# Editing an antibody Fv against a cupin type-2 domain-containing protein

The target was a cupin type-2 domain-containing protein from Actinomycetes.

Target sequence: MTESVVRVTLLEQSLPDTAVGTVQVRRITLQPDVAGGPHHHNGPVFGSIESGSVFFQVDGGSPTILRAGDVFYEPADTLIDRFDATSEGVTFLGYFLVGPDQAPELTPGPPVVELLPHTEGP

Starting Fv, numbered sequentially along each chain: VH: QVQLVQSGAEVKKPGASVKVSCKASGYTFTKFFMHWVRQAPGQGLEWMGRIDPKNGNTKYAPRLQDRVTMTRDTSTSTVYMELSSLRSEDTAVYYCARLEGSRPNDYWGQGTTVTVSS VL: DVVMTQSPLSLPVTLGQPASISCKSSQSLENELGNSYLHWFQQRPGQSPRRLIYKVSERSSGVPDRFSGSGSGTDFTLKISRVEAEDVGVYYCMQATHGLYTFGQGTRLEIK

Folding the sequences together gives this model.
């Protein structure tokens, strides 16, 4: 590897047509075996694992383990079933994207919407 | 209209098991967690655990974890709470509840009285 | 385990007078983003509980404005500005910030 600049795309994610007015970035540490638990956010979240590892599962999808160097995405208003530190703990950067006049929120449990798009059941 | 309708009262002997049902209507069953809360006579409320009806994932209070099982049947929009190895201290009213952390409304079942007597 | 401690446990109040209930947690109820999920419930005699206040200070639907919640960190308060006869019952705080929900022990409000 003798190239002076090496570029690797780690993630490319299309977002819904949503205005973003603020991006808040936090470094967050979960101690070993601490469960973040089921939750959702009021905007999209991007993240990067700096150290340790975390169990990660979105909206009933396939569970995985994220490790140092991995990046991840949490869709707005979507249940994150797991974000639970392994026995190694985890430290990550979280990038929280919200609209104008909003603060980032982490709400326990599934998202609840009063008016859903007509594509949801009966 | 959201409704949570629970099964009827039960009388059990120590060491037996009880299974309480909670039938949900008036909303999309799989989009909300269901919680169980109990209340012994003259006592306060005790959170027992919750289930995600979408996938069956559960979380139980540590004090009850070895004896409680929560399940669901999506075809009937019904959750179940089973408590085994019953003791007299398990005599209580058992509630199912839909508790949204960020929304203005909660919904509770009517309660199911379970009496454990020797 | 997050322990929720209410005071007083018994609260006799004269009709039309204010009432105040304290709830203290054994650890901060702020999550990683500074949000607190501290709720207040009312249980009238013979009824299922109902939530009055969610997220510290937000009134649930249909709850009269004489009920208000405040606090942060580990210290929270429910206030009733003018107690009415229909307010008789037991009041519980509950934390939902941490994954194992826990209730306070309850405060019985009675008209004296």
């Amino acid at each position: 590897m003798t190239e002076s600049v090496v570029r690797v795309t780690l993630l490319e994610q299309s977002l819904p047509d949503t205005a973003v007015g603020t991006v808040q970035v936090r470094r967050i540490t979960l101690q070993p075996d601490v469960a973040g638990g089921p939750h959702h956010h009021n905007g999209p979240v991007f993240g990067s694992i700096e150290s340790g590892s975390v169990f990660f599962q979105v909206d009933g999808g396939s569970p995985t383990i994220l490790r140092a160097g991995d990046v991840f995405y949490e869709p707005a208003d979507t249940l994150i079933d797991r974000f639970d530190a392994t026995s190694e703990g985890v430290t990550f950067l979280g990038y929280f994207l919200v609209g104008p006049d909003q603060a980032p929120e982490l709400t326990p449990g599934p998202p609840v919407v009063e008016l859903l798009p007509h594509t949801e059941g009966p | 209209q959201v409704q949570l309708v629970q099964s009827g009262a039960e009388v059990k002997k120590p060491g037996a098991s009880v299974k309480v049902s909670c039938k949900a209507s008036g909303y999309t069953f799989t989009k909300f967690f269901m919680h169980w809360v109990r209340q012994a006579p003259g006592q306060g409320l005790e959170w027992m655990g919750r289930i995600d009806p979408k996938n069956g994932n559960t979380k139980y209070a540590p004090r009850l974890q070895d004896r409680v099982t929560m399940t669901r049947d999506t075809s009937t929009s019904t959750v179940y709470m089973e408590l085994s190895s019953l003791r007299s201290e398990d005599t209580a009213v058992y509630y199912c509840a839909r508790l949204e952390g960020s929304r203005p409304n909660d919904y509770w079942g009517q309660g199911t009285t379970v009496t454990v007597s020797s | 385990d997050v322990v929720m401690t209410q005071s007083p446990l018994s609260l006799p109040v004269t009709l039309g007078q204010p009432a105040s209930i304290s709830c203290k947690s054994s650890q901060s109820l702020e999550n990683e983003l500074g949000n607190s999920y501290l709720h207040w419930f009312q249980q009238r005699p013979g009824q299922s509980p109902r939530r009055l206040i969610y997220k510290v200070s937000e009134r649930s639907s249909g709850v009269p404005d004489r009920f208000s919640g405040s606090g942060s960190g580990t210290d929270f308060t429910l206030k009733i500005s003018r107690v009415e006869a229909e307010d008789v019952g037991v009041y519980y705080c509950m934390q939902a910030t941490h994954g194992l929900y826990t209730f306070g022990q309850g405060t019985r409000l009675e008209i004296k």

All structures and binding outcomes here were computed, and none came from measurement.

## Step 1: heavy-chain S102G and light-chain E32R

Heavy-chain S102 in CDR-H3 grazed target H40 and T107. Light-chain E32 in CDR-L1 lay against target I28, and its backbone hydrogen-bonded to R26. With both edits, predicted binding was much stronger, and the pair entered the baseline.

R32 kept those contacts, reached target L106 and hydrogen-bonded to H39, while G102 only brushed T107. Arginine's long stem and polar tip probably suited this largely hydrophobic patch, although this step did not separate the edits.

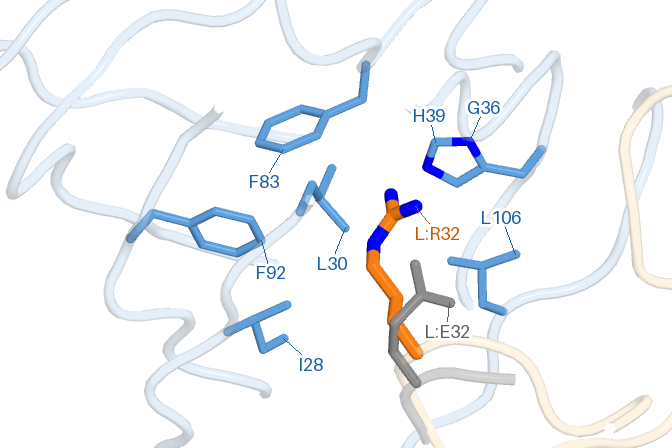
Light-chain E32R, with the old side chain gray, the new one orange and target residues, including I28, H39 and L106, blue. Dashes in these pictures mark polar contacts in a single prediction; the text goes by what most predictions agree on, which may be fewer bonds.

## Step 2: light-chain G99D

G99 in CDR-L3 had no lasting contact with the target. Aspartate improved predicted binding and was kept.

D99 rested against target A35 and G37 and formed a backbone-to-backbone hydrogen bond with A35. Engaging this loop apparently outweighed the like charge of nearby target D84.

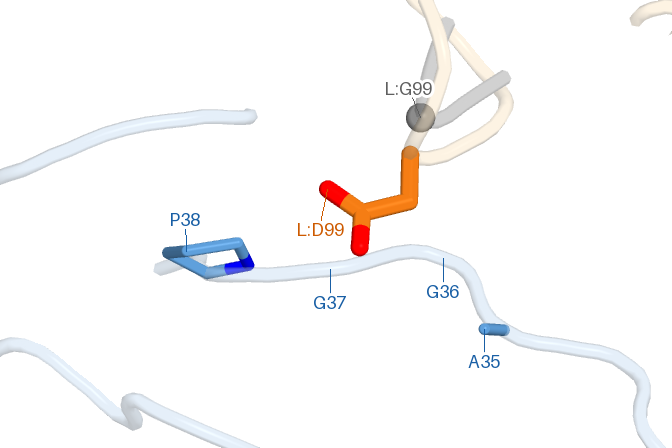
Light-chain G99D beside target A35, G36, G37 and P38.

## Step 3: light-chain R32W and Y37V

In the baseline, R32 touched target I28, L30, F83 and L106 and bonded to R26 and H39. Y37, also in CDR-L1, lay along target L106 to P108, hydrogen-bonding to T107 and the L106 backbone. The variant was a poorer predicted binder and was dropped.

W32 covered much the same patch without the hydrogen bonds, and V37 reached only target P108. Either loss could have been responsible.

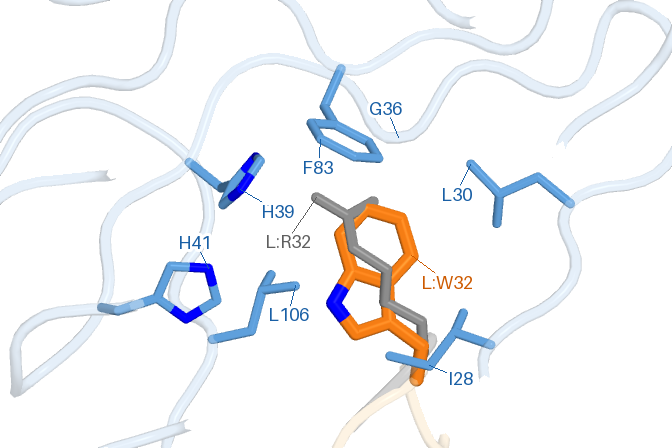
Light-chain R32W among target I28, L30, H39 and F83.

## Step 4: light-chain N31Y

N31 in CDR-L1 sat against target L106 and hydrogen-bonded to its backbone. Tyrosine was predicted to destabilize the complex greatly, so N31 stayed.

Y31 reached target L30, V34 and G36 and bonded to the F83 backbone instead. Light-chain N35 and Y37 also lost hydrogen bonds, suggesting that the bulky ring disturbed the loop's seating despite its added contacts.

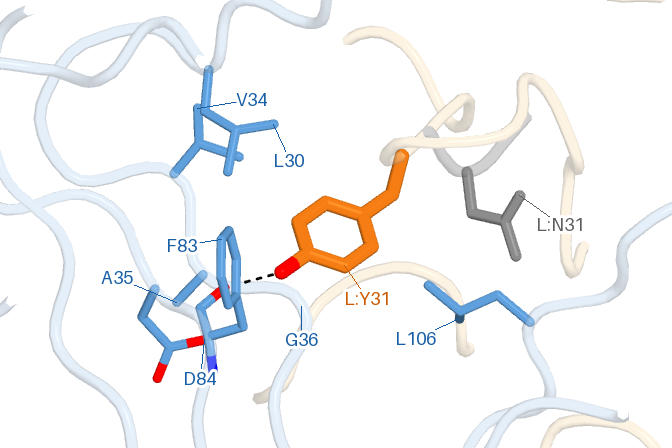
Light-chain N31Y with target L30, V34, F83 and L106.

## Step 5: light-chain R32E

This reversion removed the arginine that spanned target I28, L30, H39, F83 and L106. Predicted binding was weaker, and the baseline kept R32.

E32 retained target R26, I28 and L106 but lost L30, F83 and the H39 bond. A shorter, acidic side chain probably fitted this patch less well, implying that E32R had contributed in step 1.

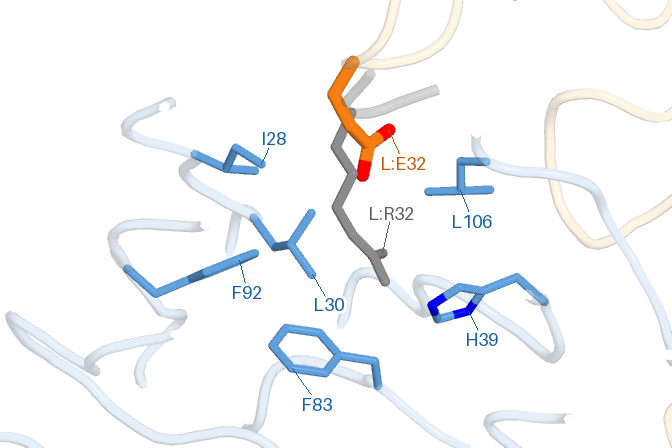
Light-chain R32E near target I28, L30, H39 and F83.

## Step 6: heavy-chain N55S and light-chain L33D

Heavy-chain N55 in CDR-H2 skimmed target G60 and D81. Light-chain L33 in CDR-L1 nestled among target R26, F96, P104, E105 and L106. Predicted binding was sharply reduced, and neither edit was kept.

S55 made no persistent contact, D33 held only target E105 and L106, and neighboring light-chain hydrogen bonds disappeared. Placing a carboxylate in a hydrophobic site beside target E105 was the likelier cause, though it was never tested alone.

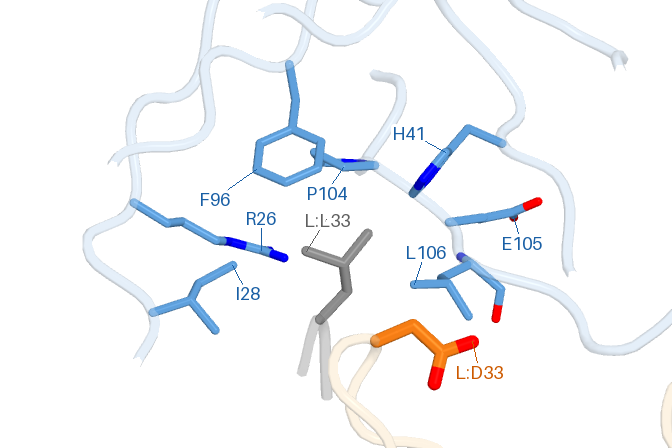
Light-chain L33D with target R26, F96, E105 and L106.

## Step 7: light-chain L33M

Methionine replaced the same leucine between target R26, F96 and P104 to L106. Predicted binding was essentially unchanged, and L33 remained.

M33 lost target R26 but preserved the other contacts, so another hydrophobic side chain of similar size seemed sufficient.

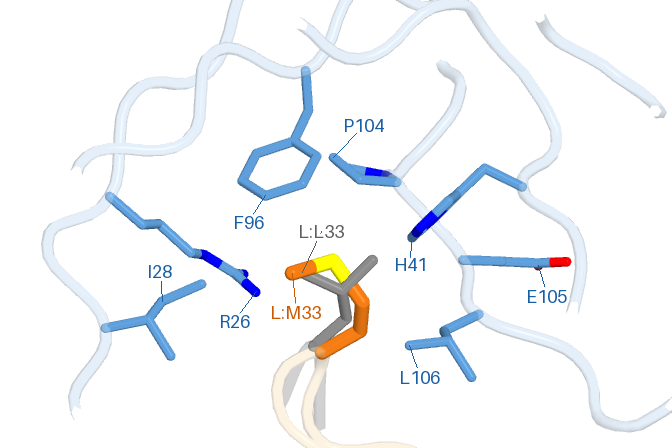
Light-chain L33M beside target R26, F96, P104 and L106.

## Step 8: light-chain N35S

N35 in CDR-L1 hydrogen-bonded to the backbone of target L106. The predicted effect of serine was positive, and S35 joined the baseline.

S35 had no regular target partner. The hydrogen bonds from light-chain L33 to target R26 and from light-chain Y37 to target T107 also vanished. The contacts did not explain the gain.

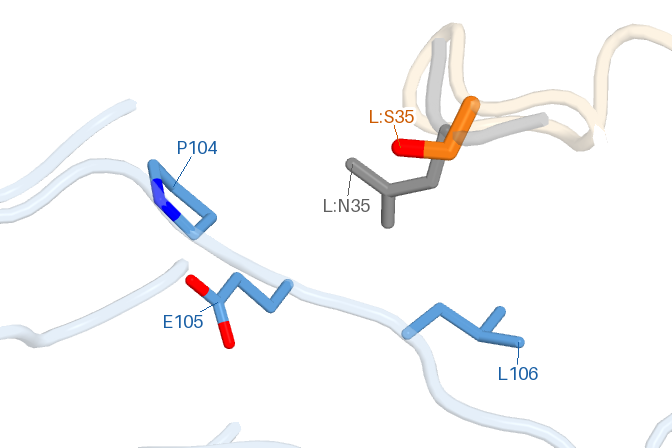
Light-chain N35S next to target P104, E105 and L106.

## Step 9: heavy-chain G26A

G26 in CDR-H1 made no sustained target contact. Alanine left predicted binding about the same and was not adopted.

A26 likewise found no partner. Heavy-chain R103 gained a hydrogen bond to the target V112 backbone, with no evident benefit.

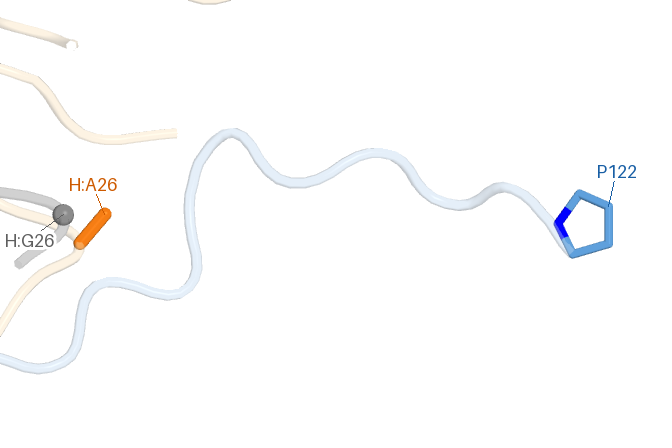
Heavy-chain G26A with target P122.

## Step 10: heavy-chain N57D

N57 in CDR-H2 lightly touched target D81. The predicted effect was neutral, and the baseline stood.

D57 put a negative charge near target D81. Any repulsion was perhaps softened by water at this marginal contact.

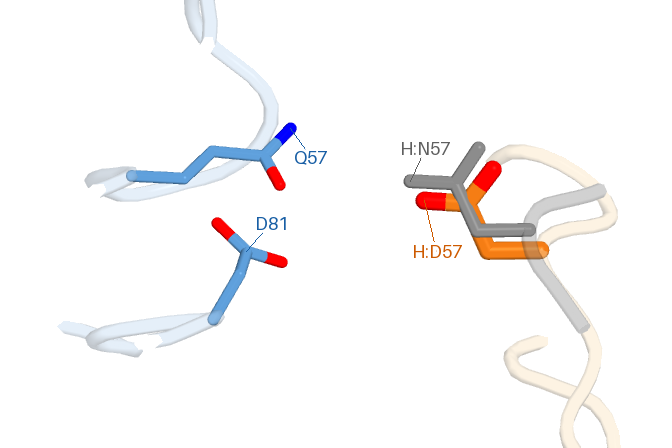
Heavy-chain N57D near target Q57 and D81.

## Step 11: heavy-chain R50V and light-chain Y37F

Heavy-chain R50 in CDR-H2 leaned on target P38. Light-chain Y37 touched target P108 and hydrogen-bonded to the L106 backbone. Together the edits reduced predicted binding and were discarded.

V50 no longer reached the target, while F37 lay against target T107 and P108 without a hydroxyl to bond with. Lost packing, the lost hydrogen bond or both could have accounted for the decline.

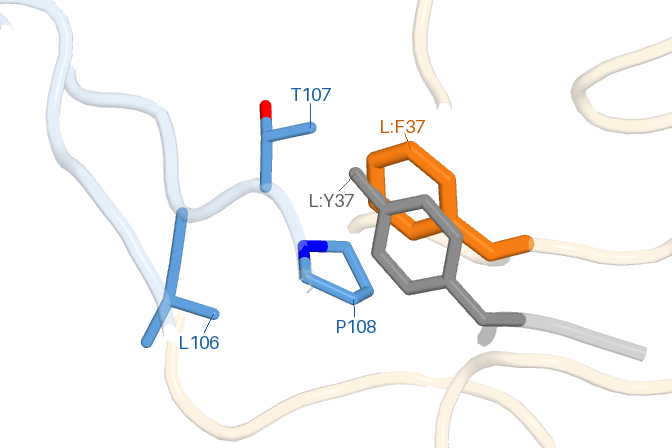
Light-chain Y37F alongside target L106, T107 and P108.

## Step 12: heavy-chain Y27W

Y27 in CDR-H1 had no consistent target partner. The tryptophan variant was a comparable predicted binder and was set aside.

W27 did not engage the target either, which probably explained why ring size mattered little.

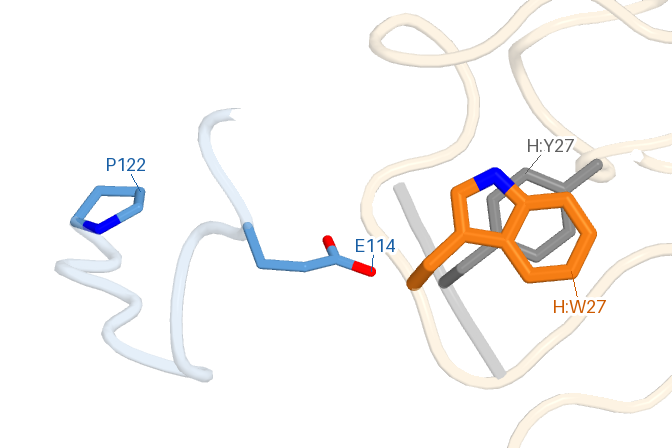
Heavy-chain Y27W with target E114 and P122.

## Step 13: light-chain L33M

This edit recurred in the baseline carrying light-chain S35, where L33 still contacted target R26, F96 and P104 to L106. Predicted binding again held level, and leucine was retained.

M33 gave up target R26 and E105 but kept F96, P104 and L106, suggesting that these hydrophobic partners mattered most.

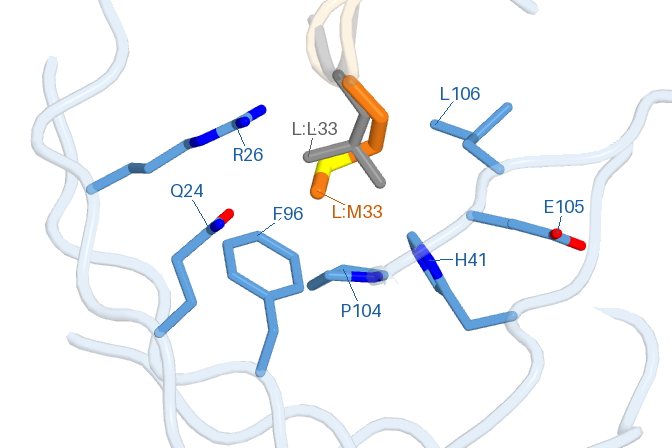
Light-chain L33M among target R26, F96, P104 and L106.

## Step 14: light-chain R32Y

R32 still lay across target I28, L30, F83 and L106 and bonded to R26 and H39. Tyrosine made no appreciable difference to predicted binding and was not carried forward.

Y32 traded target H39 and F83 for H41, F92 and F96, keeping its backbone bond to R26. Aromatic packing plausibly compensated for the missing H39 bond.

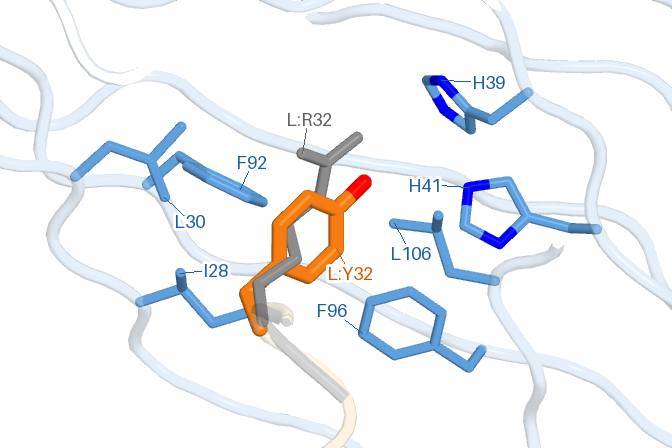
Light-chain R32Y with target H39, H41, F92 and F96.

## Step 15: heavy-chain K54R and light-chain Y37F

Heavy-chain K54 in CDR-H2 formed a salt bridge with target D59, and light-chain Y37 met target P108 and the L106 backbone. Predicted binding was about unchanged, so the baseline was left alone.

R54 preserved the salt bridge, and F37 stayed on target P108 without the hydrogen bond. The hydroxyl thus seemed dispensable, pointing to heavy-chain R50V as the liability in step 11, unless K54R masked a loss here.

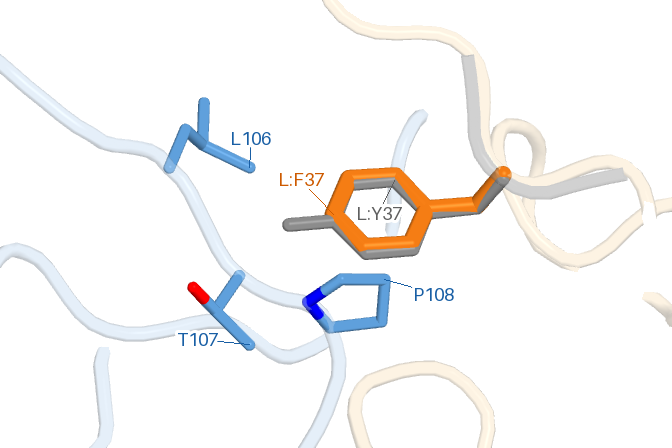
Light-chain Y37F beside target L106, T107 and P108.

## Step 16: light-chain R32I

Isoleucine replaced the arginine that bonded to target H39 and covered the adjoining hydrophobic patch. The edit was predicted neither to stabilize nor to destabilize the complex appreciably, and R32 stayed.

I32 contacted only target R26, I28 and L106, just as glutamate had in step 5. Although the baselines differed, this suggested that glutamate's drawback was its charge more than its shorter reach.

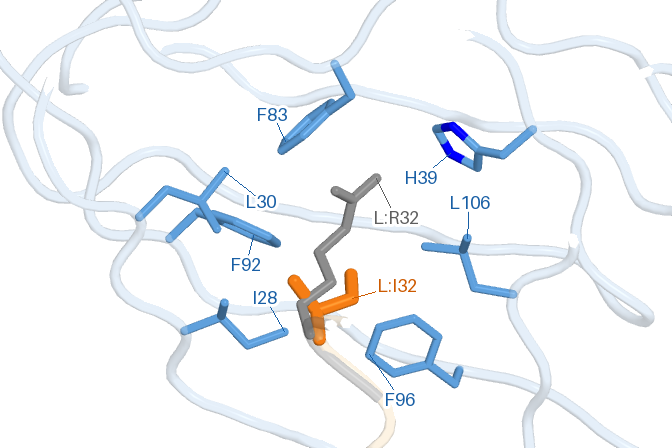
Light-chain R32I among target I28, L30, H39 and L106.

## The final design

The best design carried heavy-chain S102G and light-chain E32R, N35S and G99D. Its predicted binding was far stronger than that of the starting Fv, and its interface was modelled with confidence.

Final Fv: VH: QVQLVQSGAEVKKPGASVKVSCKASGYTFTKFFMHWVRQAPGQGLEWMGRIDPKNGNTKYAPRLQDRVTMTRDTSTSTVYMELSSLRSEDTAVYYCARLEGGRPNDYWGQGTTVTVSS VL: DVVMTQSPLSLPVTLGQPASISCKSSQSLENRLGSSYLHWFQQRPGQSPRRLIYKVSERSSGVPDRFSGSGSGTDFTLKISRVEAEDVGVYYCMQATHDLYTFGQGTRLEIK

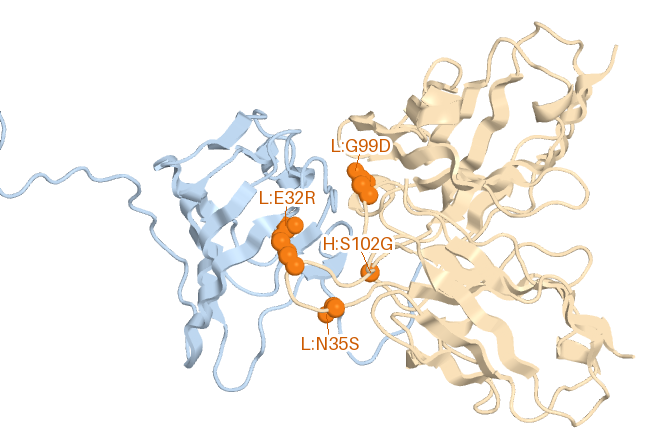
The whole final complex, with the target pale blue, the Fv pale orange and side chains that differ from the start as orange spheres.

## What the predictions favored

CDR-L1 carried much of the interface. At light-chain position 32, the predictions favored arginine, tyrosine or isoleucine over glutamate against target I28 and L106. Light-chain position 33 suited leucine or methionine against target F96, P104 and L106. Elsewhere in the light chain, they favored a compact N31 bonded to the target L106 backbone, an aromatic ring at 37 on target P108, serine over asparagine at 35, and aspartate over glycine at 99 beside target A35.

In the heavy chain, R50 lay on target P38, and either lysine or arginine at 54 paired with target D59. Heavy-chain F33 covered target P38, L79, G109 and P110, while heavy-chain F32 and R103 met target V112, though none of these three was varied. Edits at heavy-chain 26, 27 and 57 offered no predicted gain.

The predictions argued most directly against a bulky ring at light-chain 31 and an acid at 32. On the less certain evidence of paired edits, they also disfavored an acid at light-chain 33, tryptophan at 32 combined with valine at 37, and shortening heavy-chain R50.